Side-chain substitutions in a minibinder against CheX

The target was the chemotaxis phosphatase CheX from Marinitoga.

Target sequence: MERKKIIIGIKKSETVLRNLTGMDIIMEFDKLLISKLNNIINNKSYTLYQTAISKEKKWDFYFTMLSDEFLKFLALVEHYSQIDTIEAEDVLDSFLEIGNIICGNVISVLTSGHNEVKFAIPILLKSSEIKSLTVNAIKIKFEVKETDITGYLLFAFNEGDRNVY

Starting minibinder sequence: MSDEEKIRKALEIVRELAGAASLEEVLENSELERVGDDLLIFFDHEGREKIAILRGDTVTFIPDVSDSPFSIEFGRRIERRL

The predicted pose of the binder on its target:
């Protein structure tokens, strides 16, 4: 398992988000496990889904929140004054933008060393609609210092061969 | 202090917390990666990888990484100032 690459990707994401928001964001690898995605996701949220392909490999990538604290973070980024009433639908554009940053940095490191990797445009899926599949699930601790925002994010993926025979 | 001096002190903290015999052992068996404000230190010691993160004047050390066919989990984190 490529844990060094995962850690580097998470720290790259942290760096970009700190620079973008001016907030003291901490993102830390918590654990990686092999599991059915639908057993570990928050069914009440959205999942960012993206695929990548190279000549020999294909990947499916999933990003979602495990706790509602990420909604509060997104509400702070968008300068909402009342974050207790924020729903996922209120911050979907920010979820997509921030999720693309996190996914892009982790995906870039995970696909490094493969030639001519092409990436699909990320799409938002309702997490309750995701079918049962086995993934490598990366649990990420997420916190914003000097606030009470602390929670978990999930970055999940699987990797397959393009030779389907 | 200089960046080089900070790195040397951080590696000595890693040596101490990991229980390594010498700074040379840490130097020879570590991969260093700078990411933004962080220096990531991946030290291979006794067949296990130990991880440290230097940010500012603080080293965070993760001595235990539990590997199995089904999971990778970090253990307790230890913080030290330079």
């Amino acid at each position: 398992m490529e844990r060094k690459k995962i850690i580097i990707g998470i720290k790259k994401s942290e760096t970009v988000l700190r620079n973008l928001t001016g907030m003291d964001i901490i993102m830390e690898f918590d654990k990686l496990l092999i599991s059915k995605l639908n057993n570990i996701i928050n069914n009440k949220s959205y999942t960012l889904y993206q695929t990548a392909i190279s000549k020999e490999k294909k990947w499916d990538f999933y990003f979602t929140m495990l706790s509602d604290e990420f909604l509060k973070f997104l509400a702070l980024v968008e300068h909402y004054s009342q974050i207790d009433t924020i729903e996922a639908e209120d911050v979907l554009d920010s979820f997509l933008e921030i999720g693309n940053i996190i996914c892009g940095n982790v995906i870039s490191v995970l696909t490094s060393g493969h030639n001519e990797v092409k990436f699909a445009i990320p799409i938002l899926l309702k997490s309750s609609e995701i079918k049962s599949l086995t993934v490598n699930a990366i649990k990420i601790k997420f916190e914003v210092k000097e606030t009470d925002i602390t929670g978990y994010l999930l970055f999940a993926f699987n990797e397959g061969d393009r030779n389907v025979y | 202090m200089s960046d080089e001096e900070k790195i040397r002190k951080a590696l000595e903290i890693v040596r101490e917390l990991a229980g390594a015999a010498s700074l040379e052992e840490v130097l020879e068996n570590s991969e260093l990666e700078r990411v933004g404000d962080d220096l990531l230190i991946f030290f291979d010691h006794e067949g296990r990888e130990k991880i440290a993160i230097l940010r500012g004047d603080t080293v965070t050390f993760i001595p235990d990484v539990s590997d199995s066919p089904f999971s990778i989990e970090f253990g307790r984190r230890i913080e030290r100032r330079l």

Every structure and binding outcome described here was computed, and none was measured.

(1) The first trial combined D37->N and E73->D, and predicted affinity decreased relative to the starting design, which remained the reference. Binder E73, on strand 6, had rested against target K31, whereas the shorter aspartate found no lasting partner. Loop position 37 had none before or after. Binder S66 gained a hydrogen bond to target R3, but the backbone hydrogen bonds from binder F70 and I72 to target I34 and L32 disappeared. Loosened strand pairing may explain the decrease, although neither substitution was isolated.

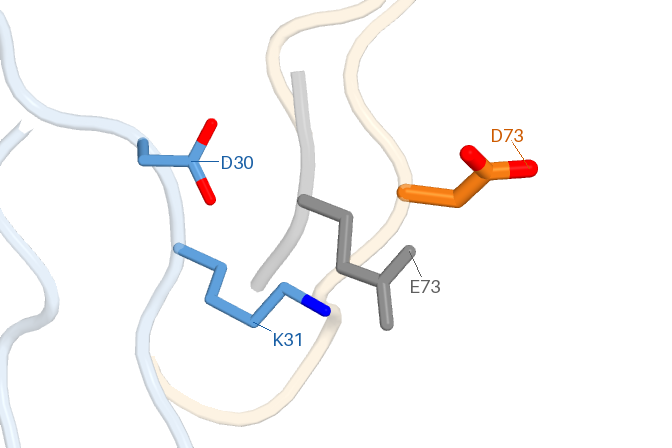
Binder E73->D beside target D30 and K31, with the old side chain in gray, the new one in orange and target residues in blue. Throughout, dashed lines are the polar contacts of just the one model drawn; the text follows the consensus of the predictions, so the two can differ.

(2) With F42->G, the binder was predicted to bind much more weakly. The F42 ring, on strand 2, had lain against K4, I7 and I8 of a target helix, and the variant could not be placed reliably. Glycine probably removed a central hydrophobic contact and may also have destabilized the strand.

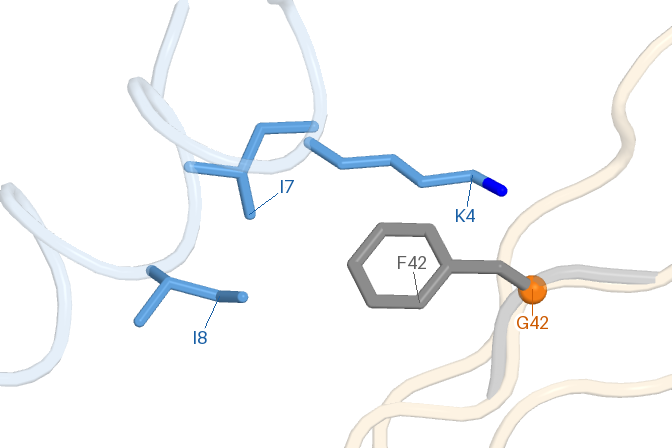
Binder F42->G, overlaid on the reference pose, with target K4, I7 and I8.

(3) L40->E sent computed binding sharply down. Binder L40, also on strand 2, had contacted target I8 and K11, and no dependable binding mode emerged without it. Although glutamate can pair with lysine, this site appeared to need a nonpolar group against the isoleucine and the hydrocarbon stem of the lysine.

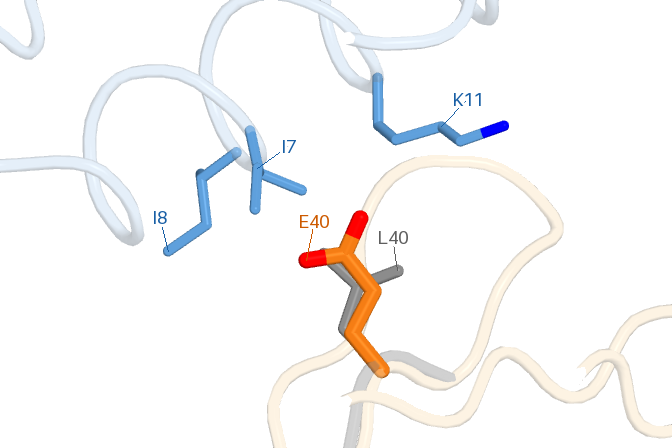
Binder L40->E, overlaid on the reference pose, with target I7, I8 and K11.

(4) The substitution F42->Q was expected to reduce affinity greatly. The position of the binder became uncertain, so no new contacts could be assigned. A flexible, polar amide was presumably a poor replacement for the flat ring that had covered target K4, I7 and I8.

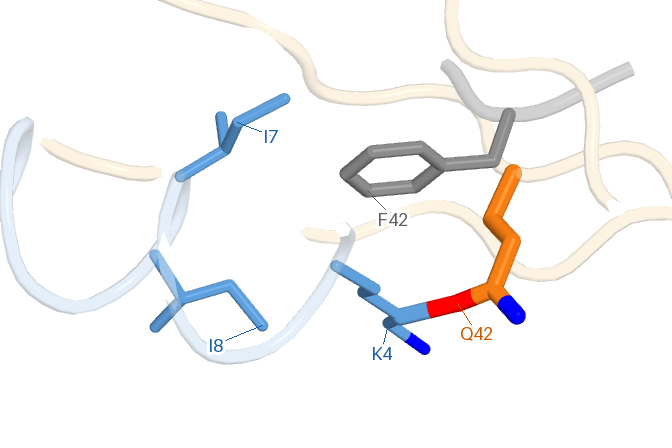
Binder F42->Q with target K4, I7 and I8.

(5) When F42->Y was paired with I51->V, predicted affinity decreased steeply. In the reference, binder I51 on strand 3 only grazed target I7, one of the residues beneath the binder's F42 ring. The variant added a hydroxyl and removed a methyl group around this patch, and it gave no trustworthy complex. This trial alone could not separate the two effects.

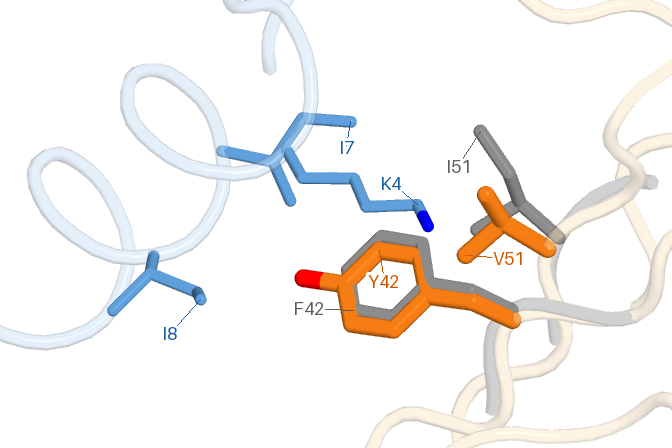
Binder F42->Y and I51->V, overlaid on the reference pose, with target K4, I7 and I8.

(6) Together, E33->W and P69->F were predicted to diminish binding. Tryptophan on binder strand 1 lay against target I8, as glutamate had, while phenylalanine in the loop brushed target I34 as lightly as proline had. The larger side chains thus gained no new partners, but the contacts did not explain the decline.

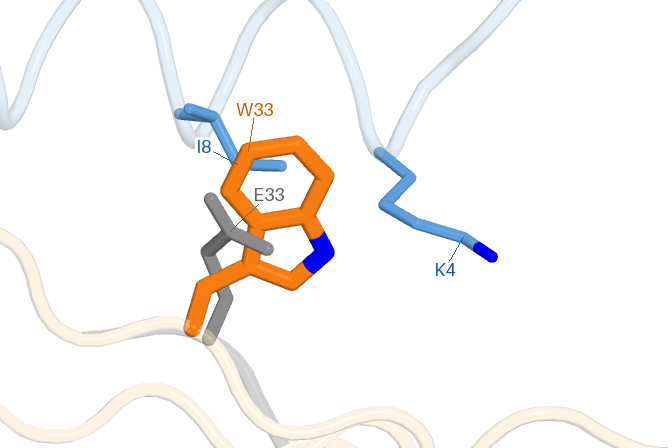
Binder E33->W with target K4 and I8.

(7) Computed binding went down substantially with V35->N. Binder V35, on strand 1, had sat against target K11 and K12, whereas the variant had no well-defined placement. Valine favors strands and can pack against the hydrocarbon portions of lysines, and asparagine probably served both purposes less well.

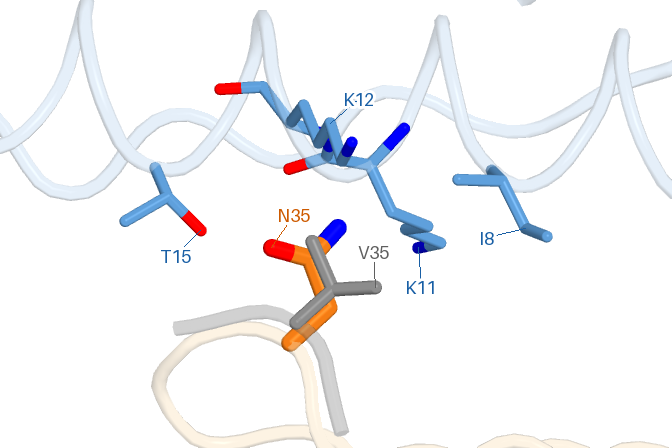
Binder V35->N with target I8, K11, K12 and T15.

(8) A variant carrying F42->Y alone was predicted to bind far more weakly. Again no reliable complex formed, showing that the tyrosine was sufficient for a large loss without the I51->V of trial 5. The site formed by target K4, I7 and I8 may have lacked either room or a hydrogen-bond partner for the hydroxyl.

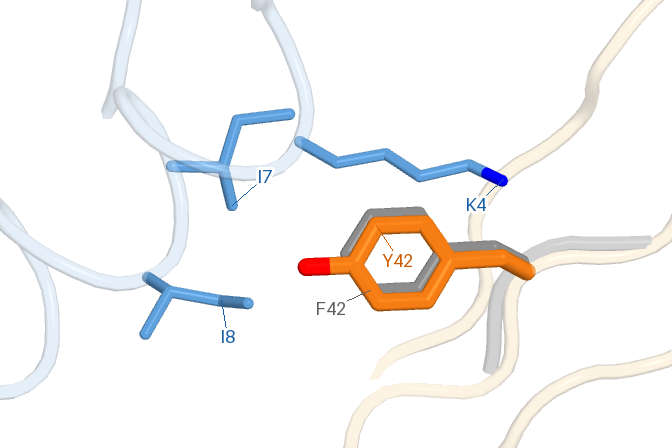
Binder F42->Y, overlaid on the reference pose, with target K4, I7 and I8.

(9) The loop substitutions P69->E and R76->E were predicted to boost binding, and this variant became the reference. Binder position 69 still only skimmed target I34, and position 76 had no persistent target contact in either form, so direct contacts did not account for the gain. A more negative binder may have better complemented the lysines and arginines of this target face, but neither substitution could be credited individually.

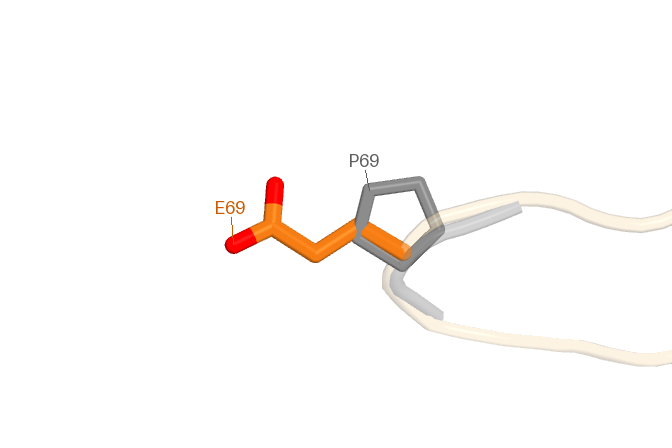
Binder P69->E, with no target residue near enough to be drawn.

(10) With I51->L, predicted affinity increased, and the substitution was carried into the reference. Where isoleucine had scarcely reached target I7, leucine packed against it, suggesting that a differently branched side chain of the same size fitted better. Binder D38, I53 and S71 also gained packing against target K11, F29 and K31, respectively, while binder R77 lost its salt bridge to target E28.

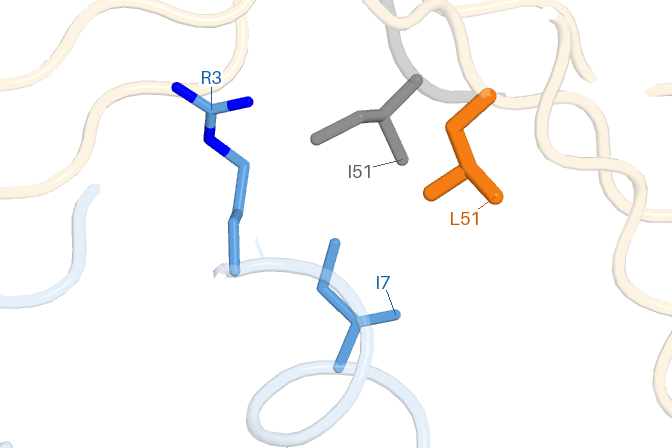
Binder I51->L with target R3 and I7.

(11) Combining V35->Y with R77->H was expected to reduce affinity severely. In the reference, binder V35 contacted target K11 and K12, and binder R77 formed a salt bridge from its loop to target D30. The variant could not be positioned with confidence. Tyrosine may have been too bulky, and a mostly neutral histidine would pair less well with aspartate, but their contributions were unresolved.

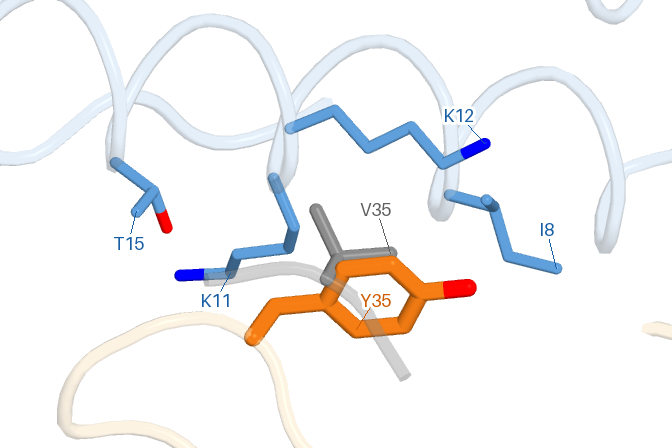
Binder V35->Y with target I8, K11, K12 and T15.

(12) L40->D and D67->E together drove computed binding far down. Binder D40 formed a salt bridge with target K11 but gave up the leucine's contact with I8. On strand 5, E67 only brushed target M1 and R3, losing the salt bridge that D67 had made to R3. Binder I53 also left target F29. Either substitution could have been responsible, although the result agreed with trial 3 in suggesting that charge could not replace nonpolar packing at position 40.

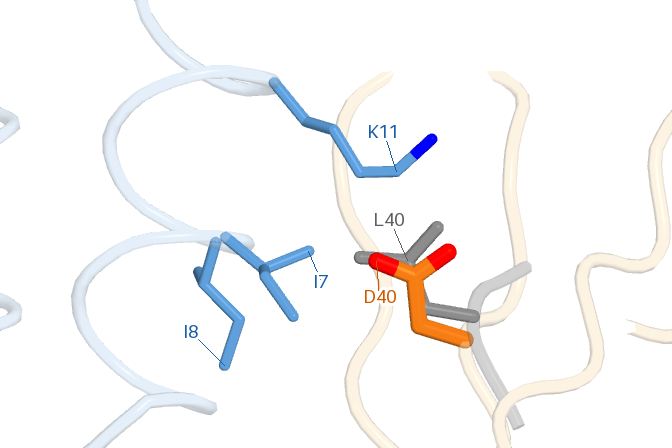
Binder L40->D with target I7, I8 and K11.

(13) F74->I was predicted to diminish binding greatly. Binder F74, on strand 6, had contacted target I7, F29, D30 and L32 and shared a backbone hydrogen bond with D30. Isoleucine instead met target K141. Binder I53, V65 and F70 lost their respective interactions with target F29, R3 and I34, while binder R77 regained its salt bridge to E28. This rearrangement suggested that the ring had anchored the binder between the target's helix and strand.

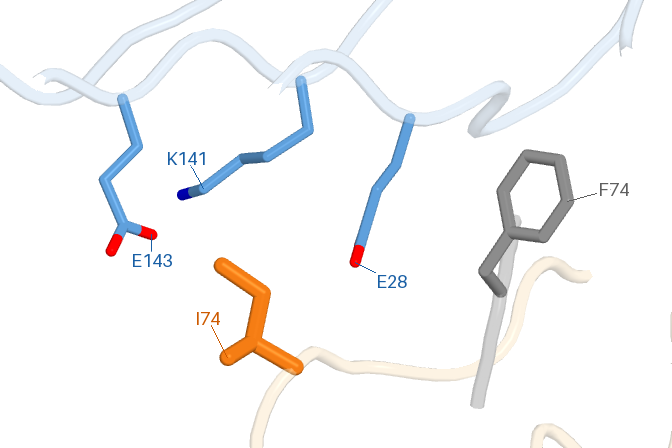
Binder F74->I, with the earlier binder overlaid on the new pose, beside target E28, K141 and E143.

(14) Predicted affinity decreased sharply after F42->L. Although leucine preserved hydrophobic character, no convincing arrangement replaced the packing on target K4, I7 and I8. Taken with the glycine, glutamine and tyrosine variants, this implied that the site required the particular size and shape of an unmodified phenyl ring.

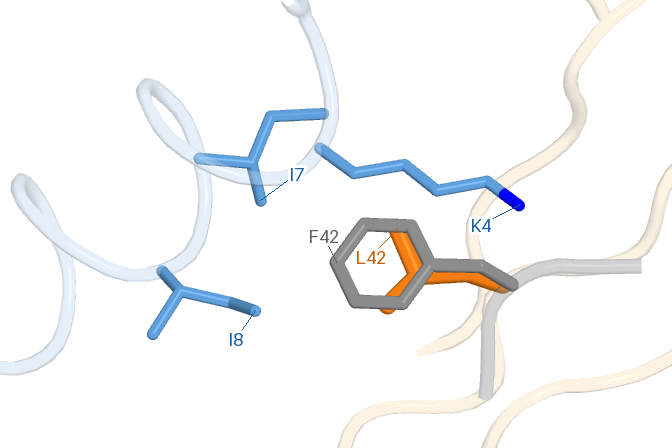
Binder F42->L with target K4, I7 and I8.

(15) The I53->V variant was predicted to bind much more weakly. Binder I53, on strand 3, had reached target F29, whereas the shorter valine made no stable target contact, and binder F74 no longer packed against target D30. The extra methyl group may have supported the surrounding interface as well as touching the target.

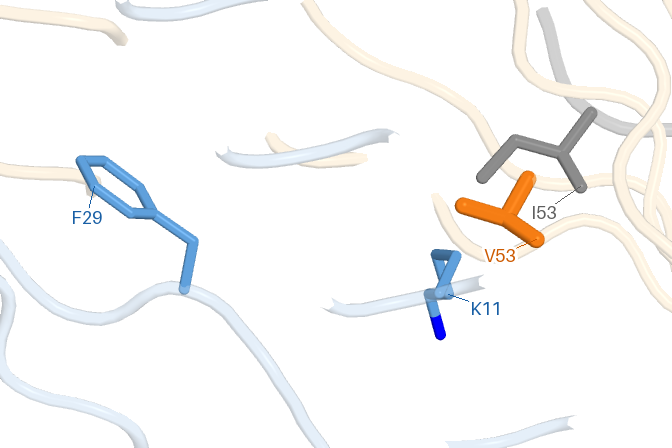
Binder I53->V with target K11 and F29.

(16) With E69->Y, computed binding went down by a wide margin. Tyrosine packed against target I34, which glutamate had hardly touched. However, binder D38 lost both its packing and its salt bridge with target K11, and binder I53 separated from target F29. The local gain may have shifted the binder at the expense of other contacts, and removing a negative charge may also have mattered.

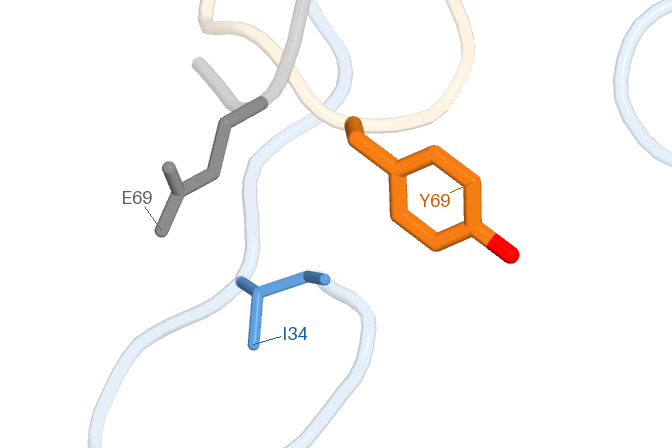
Binder E69->Y with target I34.

(17) S71->W was expected to reduce affinity strongly. The small serine on binder strand 6 had fitted against target K31 and L33, but tryptophan held no consistent contact. The backbone hydrogen bond from binder I72 to target L32 was lost, as was the packing of binder I53 and V65 on target F29 and R3. The indole was probably too large for the closely paired strands.

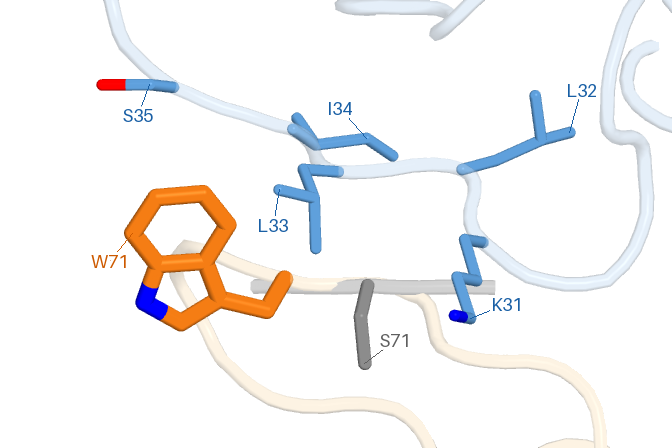
Binder S71->W with target K31, L32, L33, I34 and S35.

(18) After E49->D, the binder was predicted to bind more tightly, and it became the reference. Glutamate on strand 3 had packed against target K4 and formed a salt bridge with it, whereas the shorter aspartate paired with target R3. Binder E31 lost its packing on K4 but remained salt-bridged to it, so the acidic groups may have been better distributed between the two basic residues. Binder I53 also lost contact with target F29, indicating that this contact was not itself indispensable.

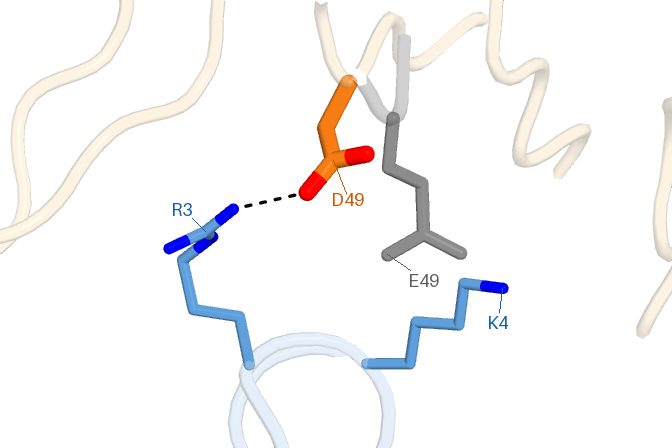
Binder E49->D with target R3 and K4.

The best design overall came from trial 18 and carried E49->D, I51->L, P69->E and R76->E. Its interface was modelled with confidence, and it was predicted to bind far more tightly than the starting design.

Final sequence: MSDEEKIRKALEIVRELAGAASLEEVLENSELERVGDDLLIFFDHEGRDKLAILRGDTVTFIPDVSDSEFSIEFGERIERRL

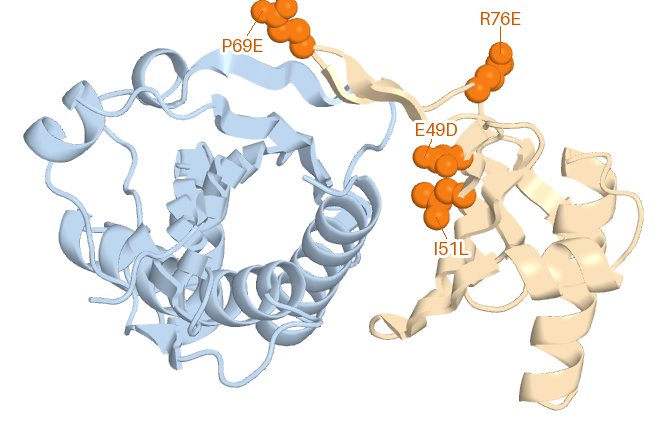
The whole final complex, with the target in pale blue, the binder in pale orange and side chains that differ from the start as orange spheres.

Overall, the predictions favored a closely fitted nonpolar surface against the target helix bearing I7 and I8. On the binder, this meant phenylalanine at 42, leucine at 40 and 51, and valine at 35. A second anchor, binder F74, lay against target I7, F29 and L32, and isoleucine was preferred to valine at binder position 53. Backbone hydrogen bonds joined binder F70, I72 and F74 to target I34, L32 and D30, with a small side chain favored at position 71.

Around this core, the favored design placed acidic binder residues against basic target residues: E31 with K4, D38 with K11, D49 and D67 with R3, and E73 with K31. Binder R77 complemented target D30, and glutamates at binder positions 69 and 76 were favored as a pair. The predictions argued against replacing either anchoring phenylalanine, putting polar or charged groups at 35 or 40, and adding bulky aromatic side chains at 69 or 71.